Biochemist: Which surface does this minibinder cover on the Knr4/Smi1-like domain-containing protein from Caulobacter?

The target: MSEFDDLMSAKGNGSPIDQLTTGPVIGIDEYKPGKEIIPQSYVDFITNIGHGTIGDDALKLYDGLVDPREIFDFEPEWSNHVALFGDNMSGVLFGFDTRTGSVVEIDAYGALKAARPSNFPDFIRTALSQLSTL

The starting binder: MTEKEKRHYEKISKTIKAMARDRGLDPDEVIEEARPYLIGYARSSSREDPIKLRKNMNEVFKEMKARQ

Folding the sequences together gives this model.
Amino acid sequence: MSEFDDLMSAKGNGSPIDQLTTGPVIGIDEYKPGKEIIPQSYVDFITNIGHGTIGDDALKLYDGLVDPREIFDFEPEWSNHVALFGDNMSGVLFGFDTRTGSVVEIDAYGALKAARPSNFPDFIRTALSQLSTL
Amino acid sequence: MTEKEKRHYEKISKTIKAMARDRGLDPDEVIEEARPYLIGYARSSSREDPIKLRKNMNEVFKEMKARQ
Repeated sequence: MSEFDDLMSAKGNGSPIDQLTTGPVIGIDEYKPGKEIIPQSYVDFITNIGHGTIGDDALKLYDGLVDPREIFDFEPEWSNHVALFGDNMSGVLFGFDTRTGSVVEIDAYGALKAARPSNFPDFIRTALSQLSTL
Repeated sequence: MTEKEKRHYEKISKTIKAMARDRGLDPDEVIEEARPYLIGYARSSSREDPIKLRKNMNEVFKEMKARQ
């Protein structure tokens, strides 16, 4: 896994990722390969580095994917092409647009926007960079 | 609960209280109804916990609104 080789090397050595729990991505089988894009970098991250809380308040990564139709009272127009993977513990949900594999944010009111950065490797590294703030 | 879990509990509780206020509901009553799900969410990264929390909050909102 070339995307995260440096993180893998650091795990177990006092790294912010030491407490993450590795495992399969639960719910991945509900997404059709070649039609619904779940980034391989995300699958690799959960499998080899893990899920759990990154930083004090930056991100909770679930042990798998959540269908937004299970958590919203109405079906927002975007709900058919989003797979949720985490949240910020303050009402913002994070997911993948399954048409592109891009990271999106959904606020507490159900409004969707692109994340910055929108590719998962850069998204997760931004979350990790917030662990050493003075 | 650990200090980290207490922080996570307080963060999500603040969000749920804001949602209650936006709906004209008593935030303290909403929190009391939600407490087991807030605790579960604060202690776990299972995908099941955000589902349980949100589904139960939607039911609580509906039931409390109907009582007004």

Structural biologist: Mostly loops. The binder's first helix lies along target D56, D57, M89 and S90, its second helix and the following loop meet K60 and D63, and its third helix reaches E70 and I71. All structures and binding outcomes here are computer predictions, not measurements.

Biochemist: What does the swap R54F do in the binder's third helix?

Structural biologist: It ranks higher and becomes the best design so far. Arginine rested against target I71; phenylalanine keeps that contact and adds L93. An uncharged ring probably suits these hydrophobic side chains better.

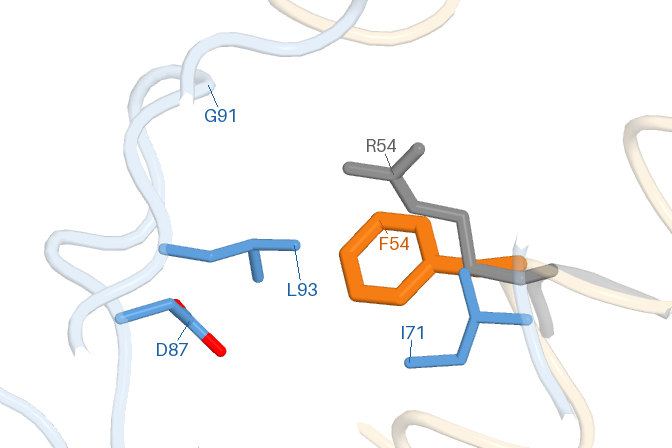
R54F near target I71 and L93, with the old side chain gray, the new one orange and target residues blue. Throughout, dashed lines are the polar contacts of just the one model drawn; the text follows the consensus of the predictions, so the two can differ.

Biochemist: With F54 carried forward, what about R7Y/I12Q/F54L?

Structural biologist: That design is predicted to bind far more weakly. Y7 trades a salt bridge with target D56 for a hydrogen bond to D57, Q12 meets target M89 through the backbone instead of packing, and L54 loses target L93. Reduced hydrophobic contact may matter, but the swaps aren't separated.

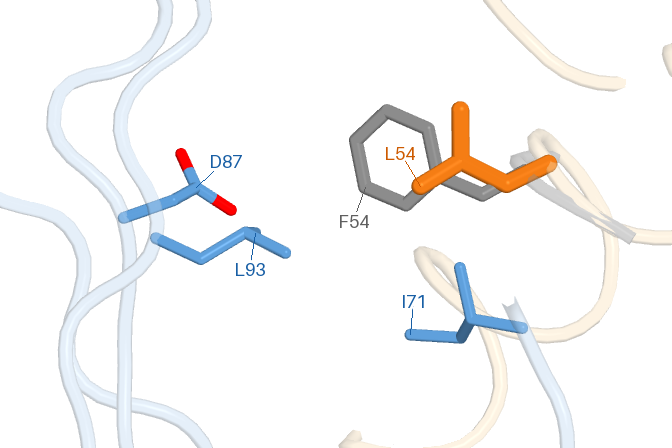
F54L beside target I71, D87 and L93.

Biochemist: And R47P, in the third helix?

Structural biologist: It ranks far lower. R47 lay against target I26, G64 and V66 and hydrogen-bonded with D63 and L65; the variant cannot be placed reliably. Proline removes both the long side chain and the backbone NH, and either loss could be responsible.

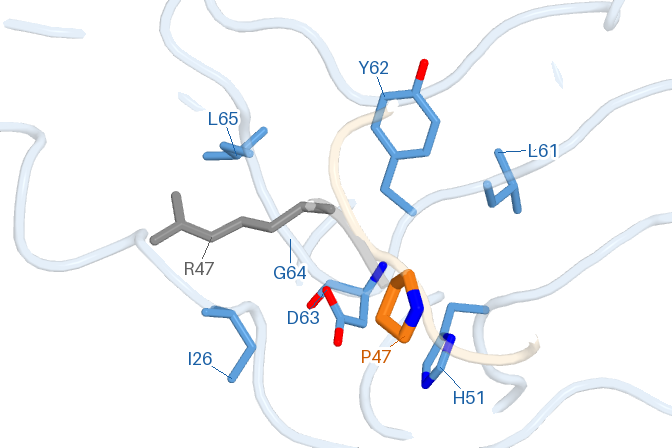
R47P laid onto the earlier design's pose, near target I26, D63, G64 and L65.

Biochemist: How does H8T/T15L/S46E fare?

Structural biologist: It is expected to be a weaker binder. H8 touched target T53, D56, D57 and M89, while threonine keeps only M89. L15 cannot make threonine's hydrogen bond to the target M89 backbone, and E46 puts a negative charge beside target D63, which may repel it.

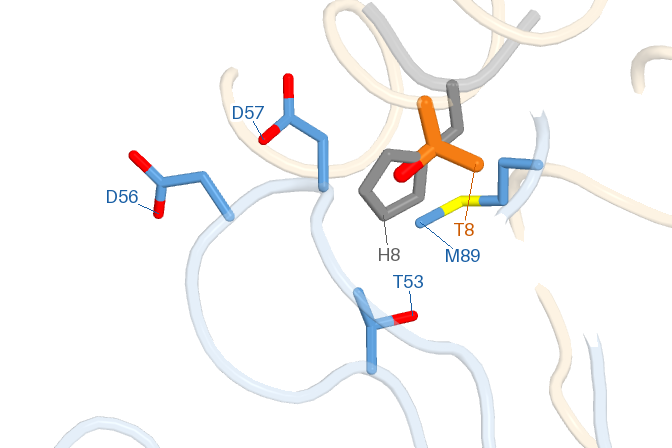
H8T with target T53, D56, D57 and M89.

Biochemist: What about H8N alone?

Structural biologist: The ranking is essentially unchanged, so H8 stays. Asparagine loses target D56 and D57, but hydrogen-bonds to T53 and still touches M89. Histidine's wider reach seems dispensable.

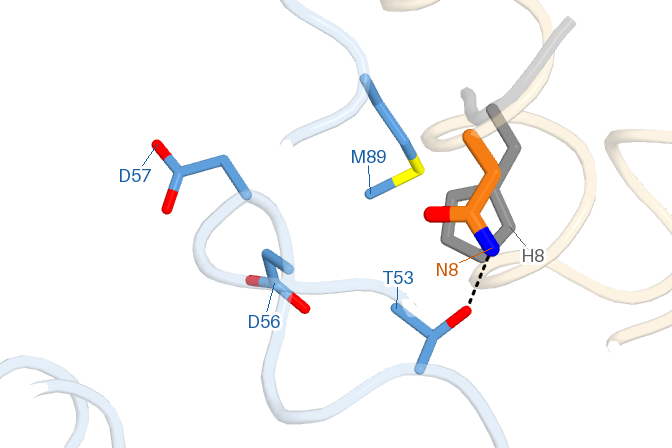
H8N among target T53, D56, D57 and M89.

Biochemist: What happens with R7K/A42S/I51H?

Structural biologist: Predicted binding is much weaker. K7 forms salt bridges with target D56 and D57, and S42, like alanine, only grazes target K60. At binder position 51, histidine keeps target E70 but loses isoleucine's hydrophobic contact with V66, a plausible but unisolated cause.

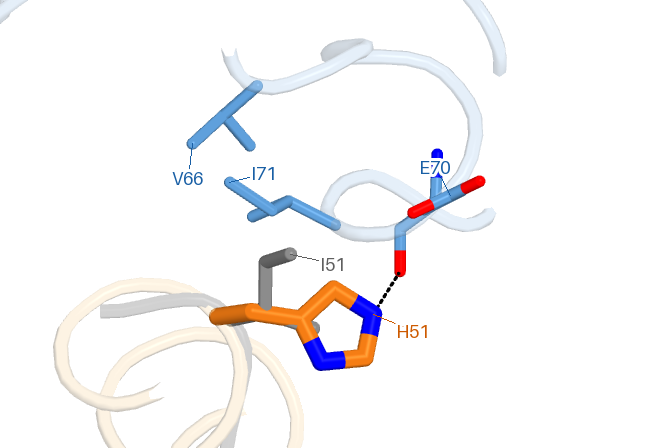
I51H near target V66, E70 and I71.

Biochemist: And K11E/D22S/Y41F?

Structural biologist: This design ranks lower. E11 loses lysine's hydrogen bond to the target D57 backbone and brings negative charge to an acidic region. S22 gives up the hydrogen bond to target Y109, and F41 lacks the hydroxyl that bonded to target D87. Any of these could contribute.

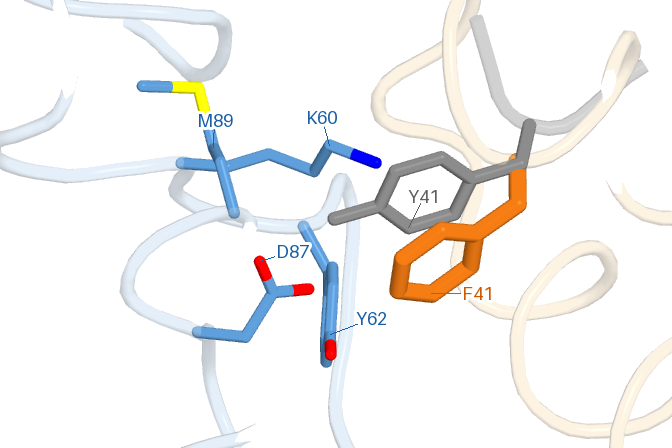
Y41F with target K60, D87 and M89.

Biochemist: What does R7L do in the first helix?

Structural biologist: Predicted binding is about the same, and R7 is kept. Leucine lies against target D56 and D57 without arginine's salt bridge to D56, suggesting that the charge pair adds little.

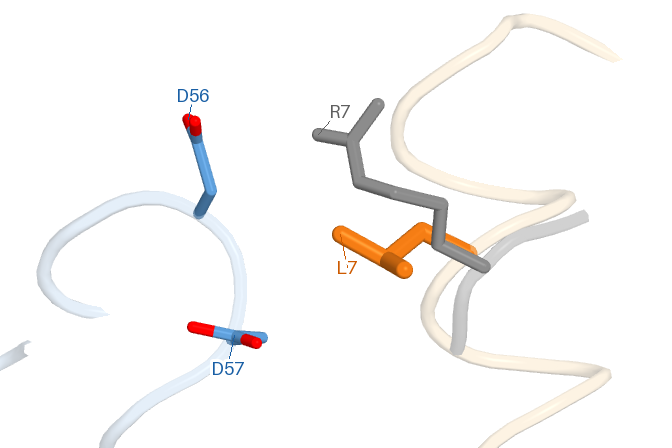
R7L beside target D56 and D57.

Biochemist: How about H8N/T15S/R47F?

Structural biologist: It is expected to be a much weaker binder. N8 retains only target M89, and S15 shifts its hydrogen bonding from the target's M89 to S90 and G91. F47 preserves arginine's packing but loses the hydrogen bond to the target L65 backbone. Since H8N alone was neutral, suspicion falls on the other swaps.

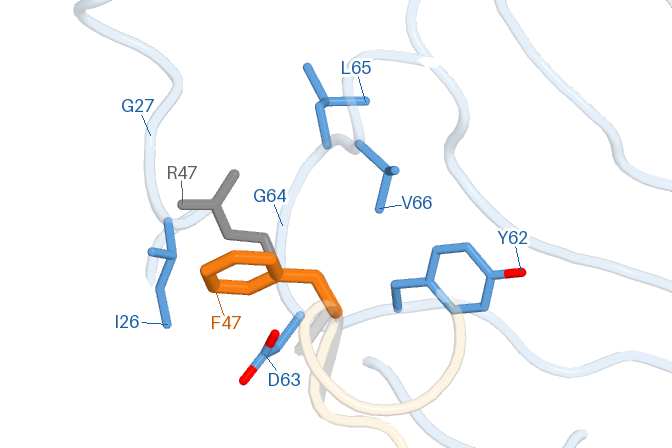
R47F near target I26, G64, L65 and V66.

Biochemist: What comes of K4R/H8Y/K11F?

Structural biologist: It ranks much lower. K4 only brushed the target, whereas H8 and K11 both met target D57 and M89. Larger rings might crowd that site, but with no dependable placement for the variant, contacts cannot explain the result.

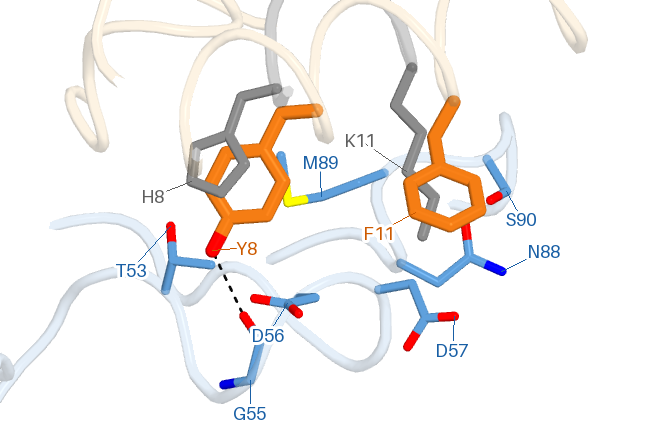
H8Y and K11F around target D56, D57 and M89.

Biochemist: And R23F/S45W/R47I?

Structural biologist: Binding is predicted to be far weaker. Again the binder's position is uncertain. R23 hardly met target Y109, but S45 hydrogen-bonded to target H51 and D63, and R47 to D63 and L65. Bulky hydrophobic residues may fit this polar stretch poorly.

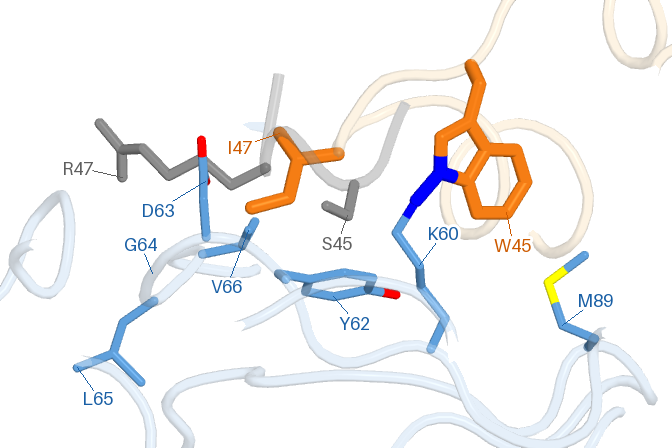
R47I and S45W near target K60, D63 and L65.

Biochemist: What does K11A do by itself?

Structural biologist: The design is expected to be a weaker binder. Lysine hydrogen-bonded to the target D57 backbone and leaned on M89; alanine scarcely reaches M89. The binder's H8 and T15 also lose contacts, so lysine's length and amine probably help seat the helix.

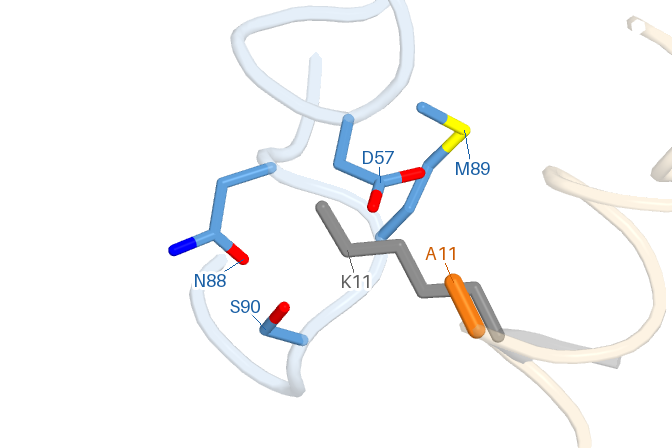
K11A with target D57 and M89.

Biochemist: How does H8N/P50A/N58Y compare?

Structural biologist: It is predicted to bind far more tightly and becomes the best design so far. N8 keeps only target M89, and A50 touches target Y62 as proline did. Y58 replaces a hydrogen bond to the target I71 backbone with packing against I71 and F72, extending the hydrophobic contact beside binder F54. That is an appealing explanation, since H8N alone was neutral, but alanine may also favor the helix, and neither swap is isolated.

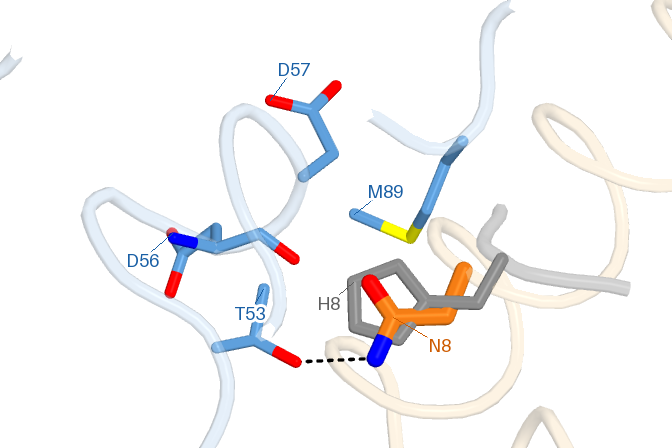
H8N beside target T53, D56, D57 and M89.

Biochemist: With those swaps carried forward, what about E3K?

Structural biologist: It ranks far lower. E3 had no persistent contact with the target, yet the variant has no trustworthy placement. The contacts don't explain this.

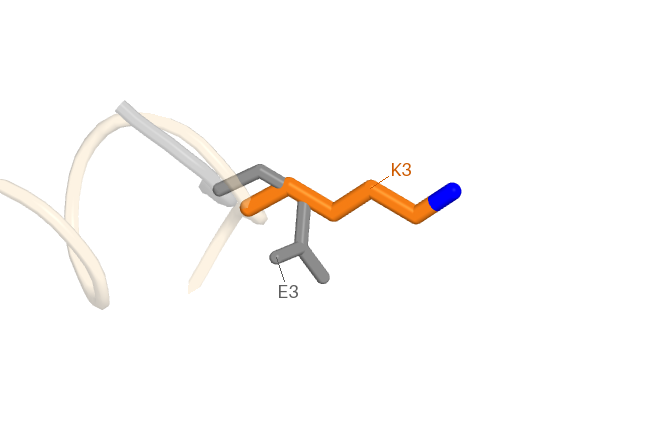
E3K laid onto the earlier design's pose, with no target residue close enough to draw.

Biochemist: And K11M/Y41E/S45N?

Structural biologist: A much weaker binder is expected. M11 loses the hydrogen bond to target D57 and the contact with M89. E41 gains a salt bridge with target K60, but gives up tyrosine's packing and puts like charge near D87. N45 hydrogen-bonds to target T53 instead of H51. The new salt bridge apparently cannot offset the rest.

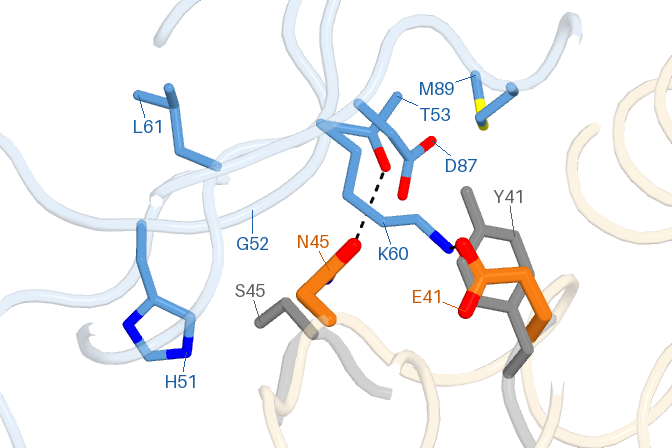
S45N and Y41E near target H51, T53, K60 and D87.

Biochemist: What about K4L/I12H/D22A, all in the first helix?

Structural biologist: That design is predicted to bind much more weakly. L4 keeps target D56 but loses T53, H12 sets a more polar ring against target M89, and A22 cannot hydrogen-bond to target Y109. Their separate costs are unknown.

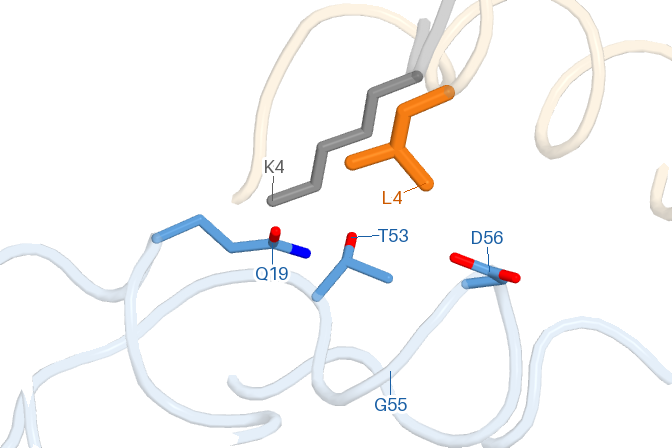
K4L with target T53 and D56.

Biochemist: What does F54R do on this background?

Structural biologist: It ranks lower. Arginine touches target I71 and L93, as phenylalanine did, and hydrogen-bonds to the G91 backbone, but loses D87. Merely reaching L93 therefore seems insufficient; the hydrophobic ring itself probably matters.

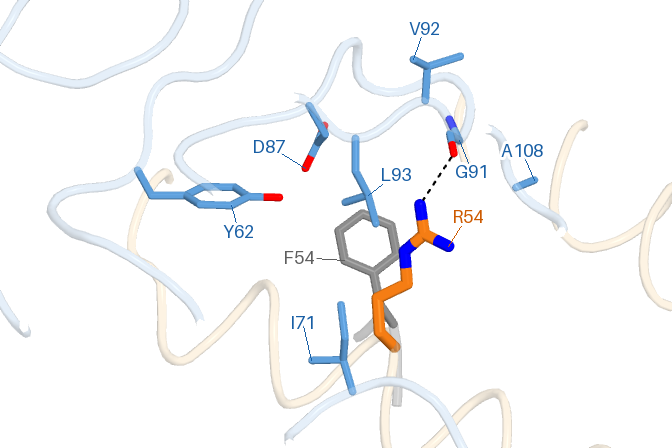
F54R among target I71, D87, G91 and L93.

Biochemist: And R7N?

Structural biologist: The ranking hardly moves, and R7 remains. Asparagine loses the salt bridge and only skims target D56. As with leucine, that charge pair looks optional.

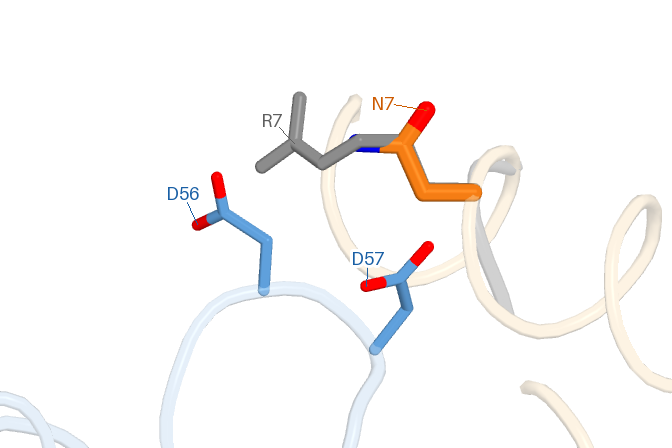
R7N near target D56 and D57.

Biochemist: Which design is best overall?

Structural biologist: The one carrying H8N/P50A/R54F/N58Y, which ranks far higher than the start and has a confidently predicted interface.

Its sequence: MTEKEKRNYEKISKTIKAMARDRGLDPDEVIEEARPYLIGYARSSSREDAIKLFKNMYEVFKEMKARQ

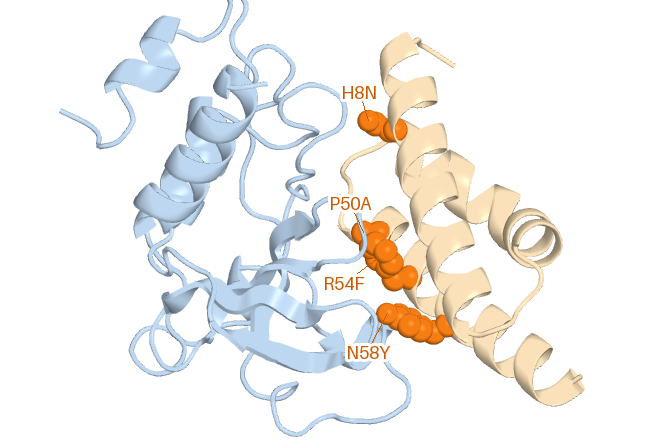
The final complex, with the target pale blue, the binder pale orange and side chains that differ from the start as orange spheres.

Biochemist: So what does this target want from a binder?

Structural biologist: The predictions favor an aromatic ring at binder position 54, against target I71 and L93, and a long, positive lysine at 11, reaching the target D57 backbone. They also favor keeping R47 along the target's D63 to L65 loop, though only proline was tried there alone.

Evidence from combined swaps is less certain. It favors Y58 against target I71 and F72, together with A50; hydrophobic I12 and I51 against target M89 and V66; and hydrogen bonds from binder T15, D22, Y41 and S45 to target M89, Y109, D87 and H51, respectively. Binder position 7 tolerates leucine or asparagine, and position 8 accepts asparagine.

The predictions argue against proline at 47, arginine at 54, alanine at 11 and the unexplained E3K. More tentatively, they discourage bulky residues at binder positions 8, 11 and 45, and acidic side chains facing the target's D57, D63 or D87.